The target is the DNA polymerase beta domain protein region from Ktedonobacterales.

Target sequence: MHERGMNVPRGNARTDVSHIAHKVIAEYRRIGGFAFGYGQGSVFVGFSQDSDLDINLVWERACPPQRSERPVVLLCDSGHEPVQFDEASLALDKLWVDGRQVDVVHHSRKTFDNWLEHIHRGDGWQESVWPLPLFAVSGFFYGVLLDDAHGDGALAHAALALFPDALIHKTHEALARNFPF

Starting minibinder: GEEEREKAIAEAARDLKRKFAIILAKAEGDLTEEAIERYVEAFENKDEEVAKKAYSLPRVAENPELRKLVRMVSTEEGDAALPFYAEALLQPV

Backbone model:
Amino acid sequence: MHERGMNVPRGNARTDVSHIAHKVIAEYRRIGGFAFGYGQGSVFVGFSQDSDLDINLVWERACPPQRSERPVVLLCDSGHEPVQFDEASLALDKLWVDGRQVDVVHHSRKTFDNWLEHIHRGDGWQESVWPLPLFAVSGFFYGVLLDDAHGDGALAHAALALFPDALIHKTHEALARNFPF
Amino acid sequence: GEEEREKAIAEAARDLKRKFAIILAKAEGDLTEEAIERYVEAFENKDEEVAKKAYSLPRVAENPELRKLVRMVSTEEGDAALPFYAEALLQPV
């Protein structure tokens, strides 16, 4: 059993990064139906100072908030234009907040839970789900919980820290099958 | 400790890139240590032409699992996934 503890920022998140992330989440959660948010990538875990911030928000709603509900004009620095991408499987806002580029990706709880289900079955390569569960769950697992008032994010993380047997076996089998050398 | 575990995960992730580099070098008729290392570095640098070569291999094009592994070793999003995949490989069966 692999045991990786709860994700916390290495040496704590920088004050300006933490401030920007909480400012962003505070405005979005006013919409209603917010479950939890997490940061992913090198900035949140302390490896990079100058990269864009990648923030993921999970919603208890059947779908992520509609483009018109999202407070991108309110949040975005003057002199910059927010960009929104709303496709069948992608709800993304690209913003400038207090001089930093911020990408905010939105997921329904059903989508997030479906990624976890695939990982627990060892099907992290399921191509019919985008992003691939392995990619999405890895970003969550090594990321930083930024707002998790109900504890649902922490519970999901704790369940993953036990590394499912199905995932372990299927990963070893895939390696042996494809690289017998 | 924590540093040694992180090193083991990183080594396992790089080993996966190396395994794919071997497939590429063999397919190109240049199975040498120099070619393998060149391909590993290309994956680490997100070289799109090397990724295209990998996707174009018949064994990869015909195998969804290998196609996903190419994505994992050759893209920024794959860099996020490789540590998790490598960590699973380090678990005892």

All structures and changes in binding described here are computational predictions, and none has been checked by experiment.

Round 1 makes E2→K/M72→Y in the starting design, our first template. Binder E2, in helix 1, only grazes target R4, while M72, in helix 4, rests on target W125. Predicted binding is reduced, and the pair is dropped. K2 has no stable partner, and Y72 spreads over target W125, L132, L134 and F135, but contacts with target T171, A174 and L175 are lost elsewhere. The rigid ring may gain its surface by displacing other parts of the binder.

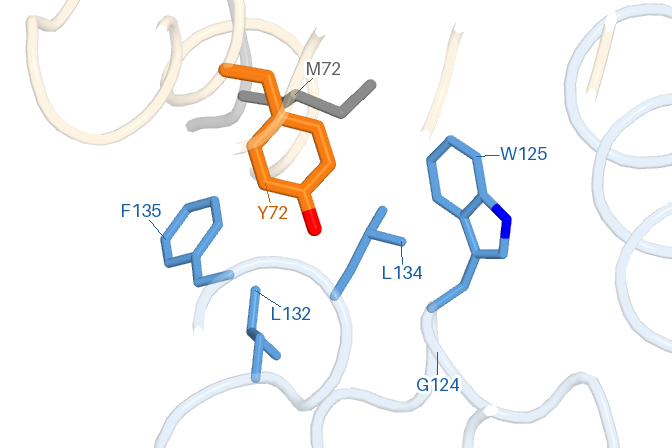
M72→Y beside target W125, L132, L134 and F135, with the old side chain gray, the new one orange and the target blue. Throughout, dashed lines are the polar contacts of just the one model drawn; the description keeps to bonds found in a majority of the models.

Round 2 tries R5→Q/L66→N. Binder R5, in helix 1, sits near the like charge of target R4, and L66, in helix 4, lies against target N178 and F179. The modelled interface deteriorates. Q5 merely brushes the target; N66 hydrogen-bonds to N178 but leaves F179, and binder E65 loses its own bond to N178. Giving up a hydrophobic side chain probably outweighs any relief of repulsion.

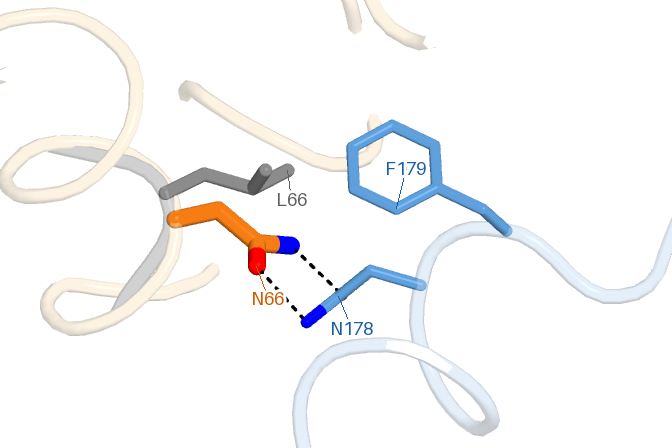
L66→N with target N178 and F179.

Round 3 puts E6→D/L16→D into helix 1, where E6 forms a salt bridge with target R10 and L16 leans on target F179. The pair is predicted to be strongly deleterious. No reliable binding pose emerges, so there are no new contacts to read. I suspect the carboxylate placed against a phenylalanine, though the two substitutions are not separated.

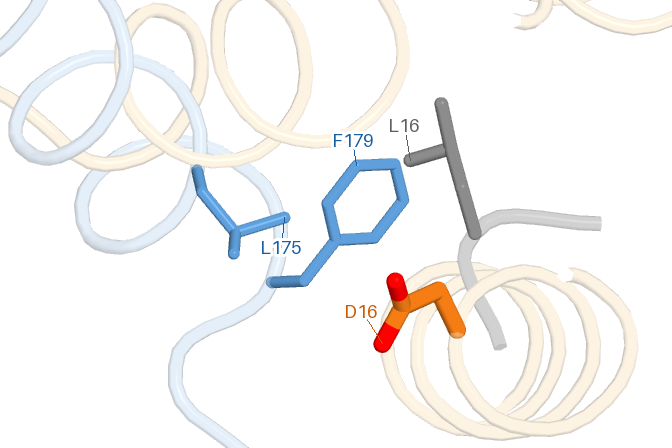
L16→D laid onto the template's pose, with target L175 and F179.

Round 4 is I9→Y, at a helix 1 position with no persistent target contact. Predicted binding is reduced. Y9 hydrogen-bonds to target Y142, while binder E87 loses its bond to that residue. The tyrosine seems to compete with an existing partner, and a new backbone bond from binder A88 to target H172 does not make up the difference.

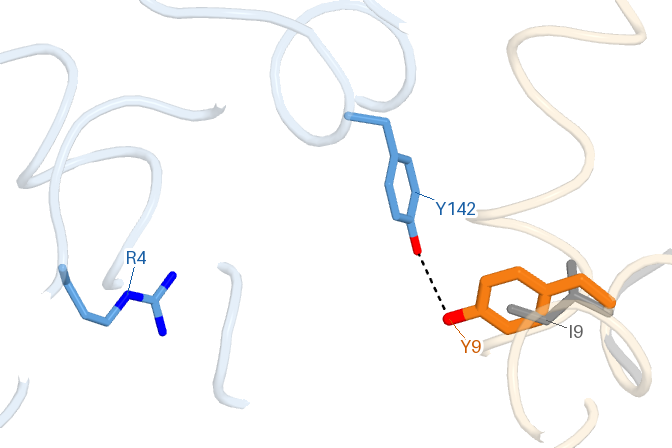
I9→Y with target R4 and Y142.

Round 5 makes A88→D in helix 5, where the alanine nestles among target F163, L167 and T171. The modelled interface deteriorates sharply, and the binder can no longer be placed with confidence. The likely cause is the cost of stripping water from a charged group in a largely hydrophobic site.

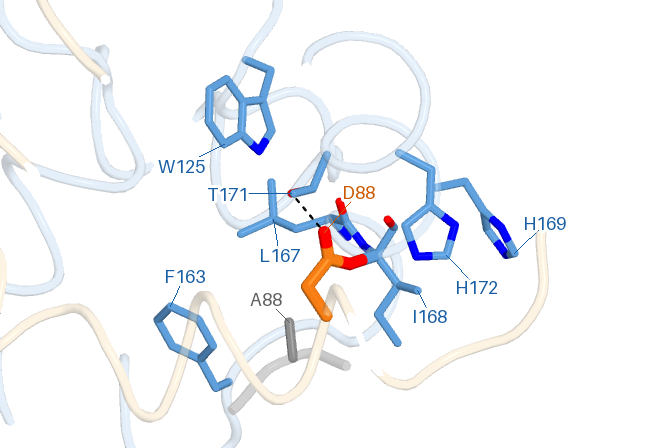
A88→D among target F163, L167, I168 and T171.

Round 6 combines M72→I/L89→I. Binder M72 touches target W125; L89, in helix 5, contacts target T171, H172 and L175. The result is predicted to be deleterious. I72 adds target F135, but I89, while keeping L175 and a backbone bond to H172, stops packing against T171 and H172. Isoleucine branches close to the backbone and may fit these helical sites poorly, although either substitution could be responsible.

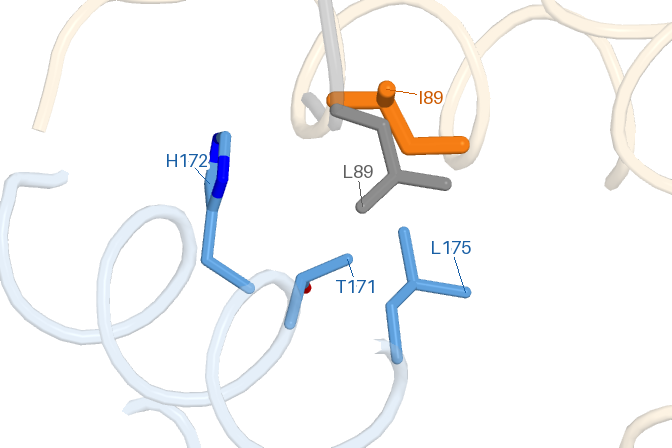
L89→I with target T171, H172 and L175.

Round 7 shortens a helix 4 side chain with E65→D. The glutamate touches target A174, pairs with R177 and hydrogen-bonds to N178. Predicted binding is essentially unchanged, and the starting design remains the template. D65 keeps only the salt bridge to R177, which suggests that the glutamate's other contacts contribute little.

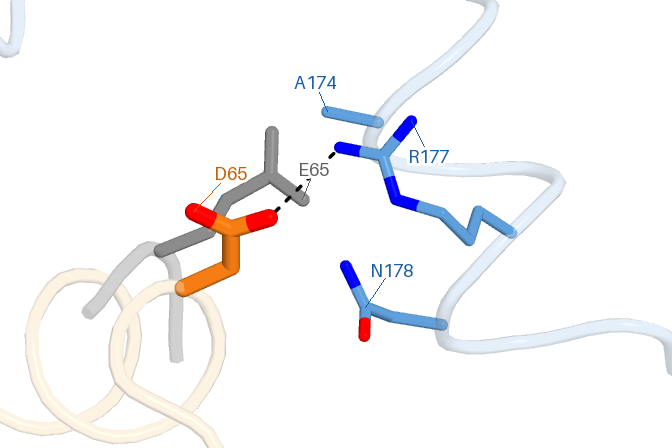
E65→D with target A174, R177 and N178.

Round 8 introduces A61→P/K68→T. Binder A61 is a loop residue with no regular partner. K68, in helix 4, lies along target W125, E127 and L132, bonding to the W125 backbone and forming a salt bridge with E127. The modelled interface improves, and this becomes the template. T68 keeps just the packing and hydrogen bond at W125, while binder E65 gains target Q126 and M72 gains target L134. The shorter side chain may let the helix settle better, or P61, still clear of the target, may stiffen the loop.

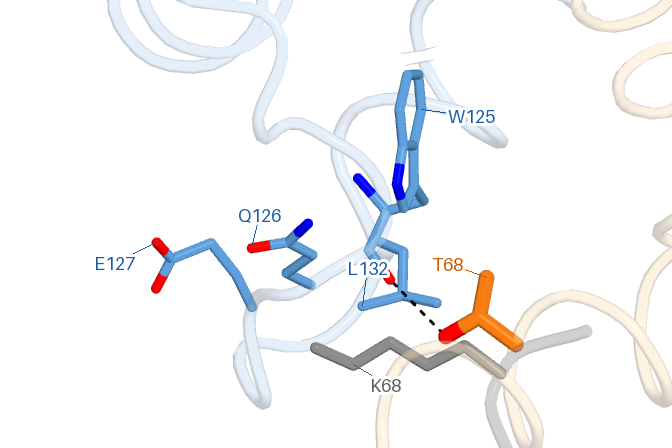
K68→T with target W125, Q126, E127 and L132.

Round 9 changes helix 5 with F84→W/E87→S. F84 fills a pocket lined by target I119, L134, S138, F141, Y142, F163 and L167, and E87 hydrogen-bonds to Y142 and touches F163. Predicted binding is greatly reduced. W84 reaches further, to target V137 and L160, but S87 makes no bond to Y142, and the backbone of binder P83 loses its bond there too. An oversized indole may lever the helix away, with removal of the glutamate possibly adding to the cost.

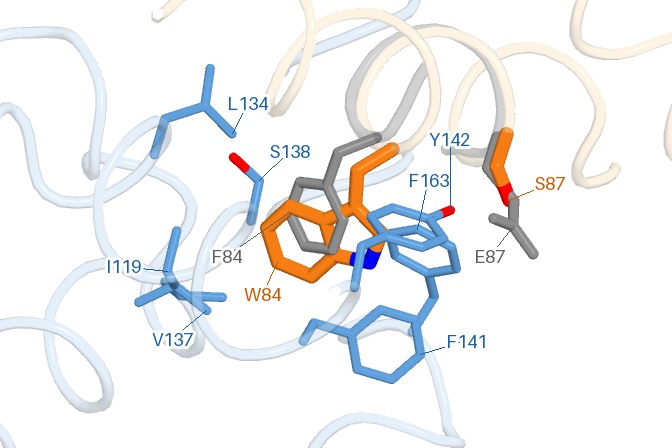
F84→W/E87→S with target I119, L134, V137, S138, F141, Y142 and F163.

Round 10 is P83→S, also in helix 5. The proline sits against target Y142 and bonds to it through the backbone. The substitution is predicted to be beneficial and is carried forward. S83 makes the same contacts, so they offer little explanation, although the distant binder K19 picks up target F181. Perhaps removing the proline's constraint lets the helix seat neighbouring F84 more comfortably.

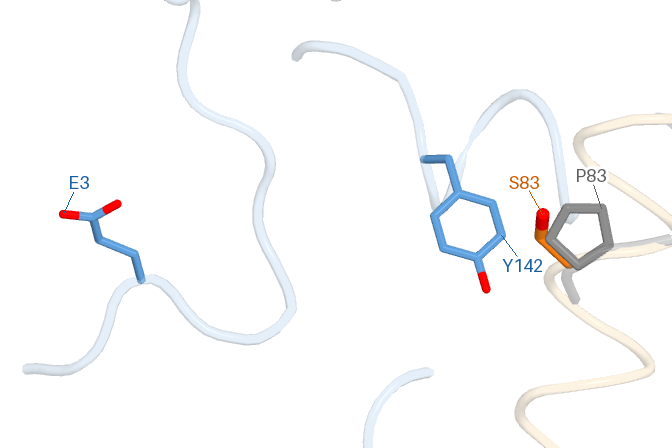
P83→S with target E3 and Y142.

Round 11 tests S83→F/A88→L, replacing the serine on target Y142 and the alanine among target F163, L167 and T171. The pair is predicted to be neutral and is not kept. F83 additionally reaches target N7, V8 and P9, and L88 adds target I168, while binder F84 slips from target I119. Both sites appear to accept hydrophobic bulk without a net gain.

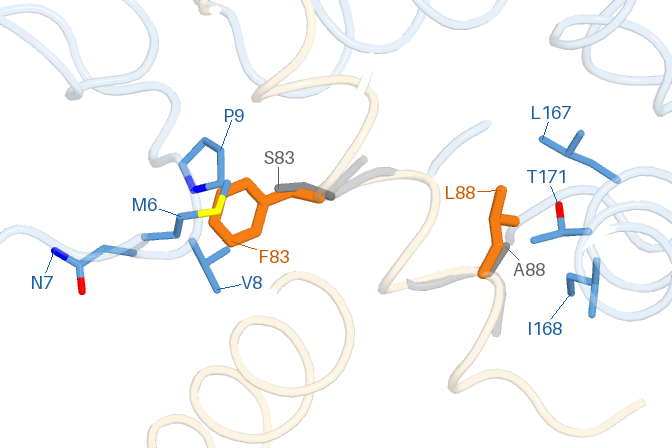
S83→F/A88→L with target N7, V8, P9, L167, I168 and T171.

Round 12 makes R71→K/M72→L in helix 4. In the current template, both residues touch target F135, and M72 also meets target L134. The modelled interface holds level, so the template stays. K71 and L72 reproduce those contacts, and a nonpolar stretch of similar shape is probably all this patch needs.

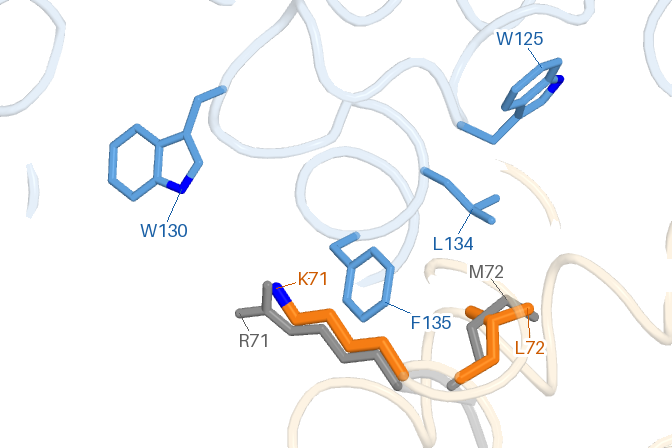
R71→K/M72→L with target W125, W130, L134 and F135.

Round 13 pairs R5→K/A88→I. Binder R5 now has no lasting contact, and A88 still faces target F163, L167 and T171. Predicted binding is about the same, and neither is adopted. K5 skims target E3 and R4; I88 adds target I168, but binder F84 loses target L167. Extra packing at position 88 again seems to be traded against packing at 84.

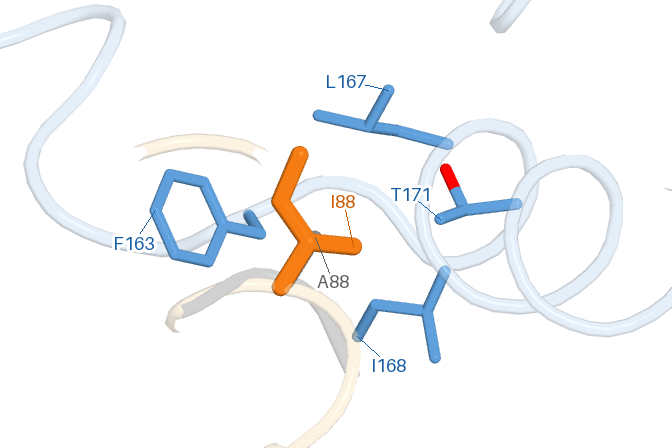
A88→I with target F163, L167, I168 and T171.

Round 14 takes R5→K alone, at that same unengaged helix 1 position. It is predicted to be neutral and is left out. K5 finds no stable partner either, as one might expect when one positive side chain replaces another at the rim of the interface.

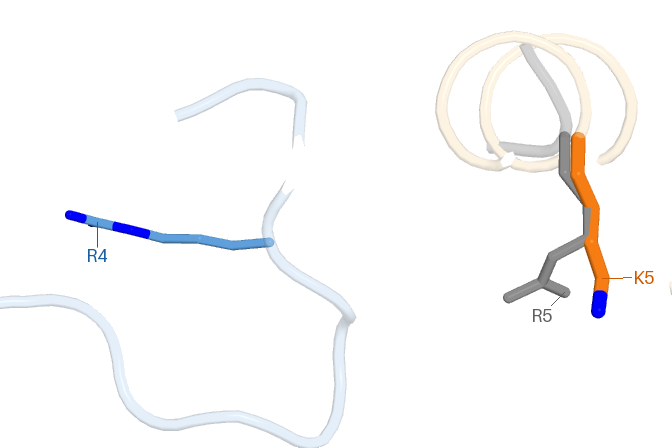
R5→K with target R4.

Round 15 tries R71→K/Y85→R. Binder R71 rests on target F135; Y85, in helix 5, contacts target W125 and T171 and bonds to the T171 backbone. Predicted binding is unchanged, as is the template. K71 keeps F135, while R85 retains W125 and T171, adds target L134 and hydrogen-bonds to T171. Arginine's long stem and flat head can plausibly stand in for the ring.

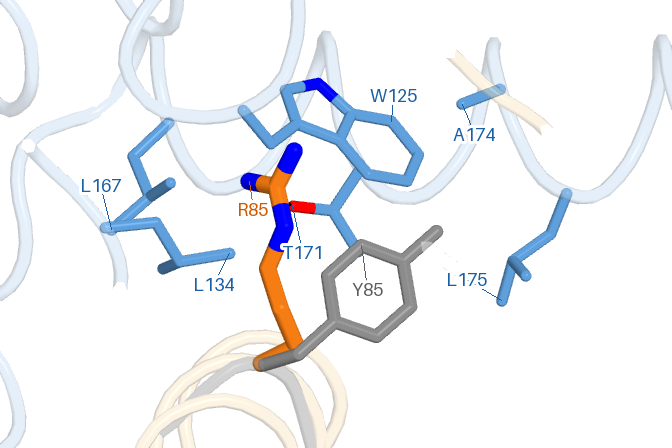
Y85→R with target W125, L134 and T171.

Round 16 makes R59→Y/L66→M. Binder R59, in a loop, just reaches target N178, and L66 lies against that same residue. The modelled interface neither improves nor deteriorates, and the pair is set aside. Y59 stays off the target, whereas M66 spans target N178 and F179. Methionine presumably preserves the hydrophobic character that asparagine removed in round 2.

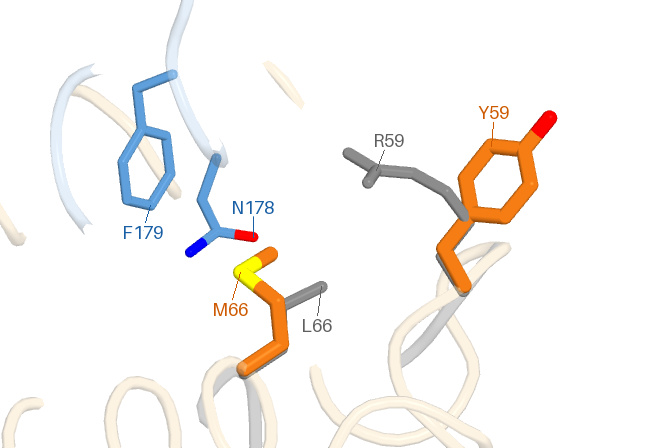
R59→Y/L66→M with target N178 and F179.

Round 17 introduces I23→L/Y85→F. Binder I23, in helix 1, touches target F179 and F181, and Y85 has its contacts with target W125 and T171. Predicted binding is improved, and both substitutions enter the template. L23 keeps the same partners. F85 gives up W125 and the hydrogen bond, lying instead against target T171 and L175. Shedding the hydroxyl may let the ring find a better hydrophobic seat, and leucine generally suits a helix better than isoleucine, so the credit cannot be assigned.

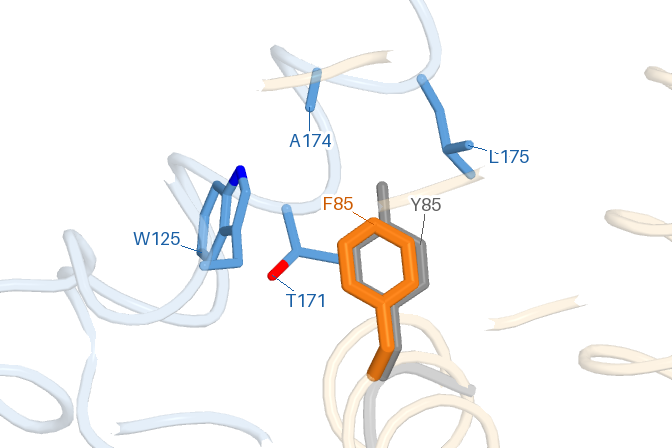
Y85→F with target W125, T171, A174 and L175.

Round 18 tests E6→Q/E77→D. Binder E6 now hydrogen-bonds to the backbone of target R4, and E77, in helix 5, touches target F135. The effect is predicted to be neutral, leaving the template in place. Q6 lets go of the target, and D77 stays on F135. The bond from position 6 therefore looks dispensable, which points further towards L16→D as the trouble in round 3.

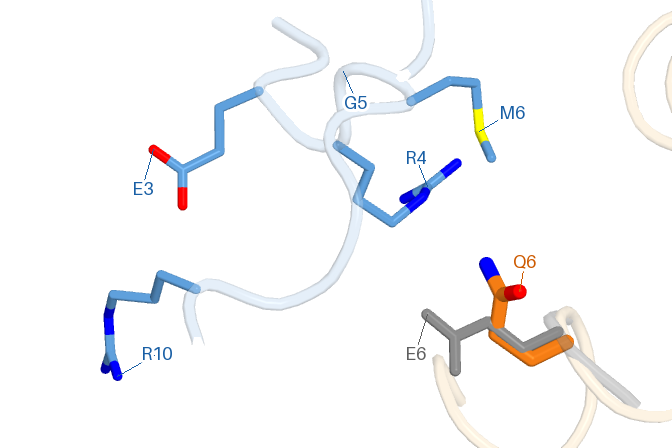
E6→Q with target E3, R4, G5, M6 and R10.

The best design is the one from round 17, carrying I23→L/A61→P/K68→T/P83→S/Y85→F. Its predicted binding is greatly improved over the start, and its interface is modelled with confidence.

Final sequence: GEEEREKAIAEAARDLKRKFAILLAKAEGDLTEEAIERYVEAFENKDEEVAKKAYSLPRVPENPELRTLVRMVSTEEGDAALSFFAEALLQPV

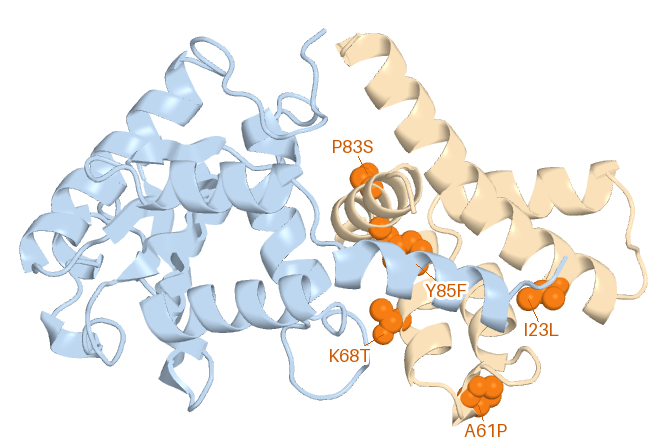
The final complex, with the target pale blue, the binder pale orange and the side chains that differ from the start as orange spheres.

The predictions favor a binder anchored by the hydrophobic face of helix 5. Phenylalanine at 84 fills the pocket between target L134, F141, Y142 and F163, phenylalanine at 85 and leucine at 89 cover target T171 and L175, and position 88 suits a nonpolar residue, with alanine sufficient. Target Y142 is held by binder E87 and the backbone at 83 and 84, and serine is preferred to proline at 83.

On helix 1, the models favor hydrophobic residues at 16, 20, 22 and 23 against target F179 and F181. Helix 4 does well with an acid at 65 facing target R177, leucine or methionine at 66 and 72, and threonine at 68 against target W125, tested only together with proline at 61.

The predictions argue most clearly against aspartate at 88, and also against a tyrosine at 9 that competes for target Y142. Paired substitutions cast doubt on aspartate at 16, asparagine at 66, tyrosine at 72, isoleucine at 72 or 89, and tryptophan at 84 with serine at 87. Larger side chains often touch more of this target without improving predicted binding, and the modelled gains come from modest changes around an intact hydrophobic core.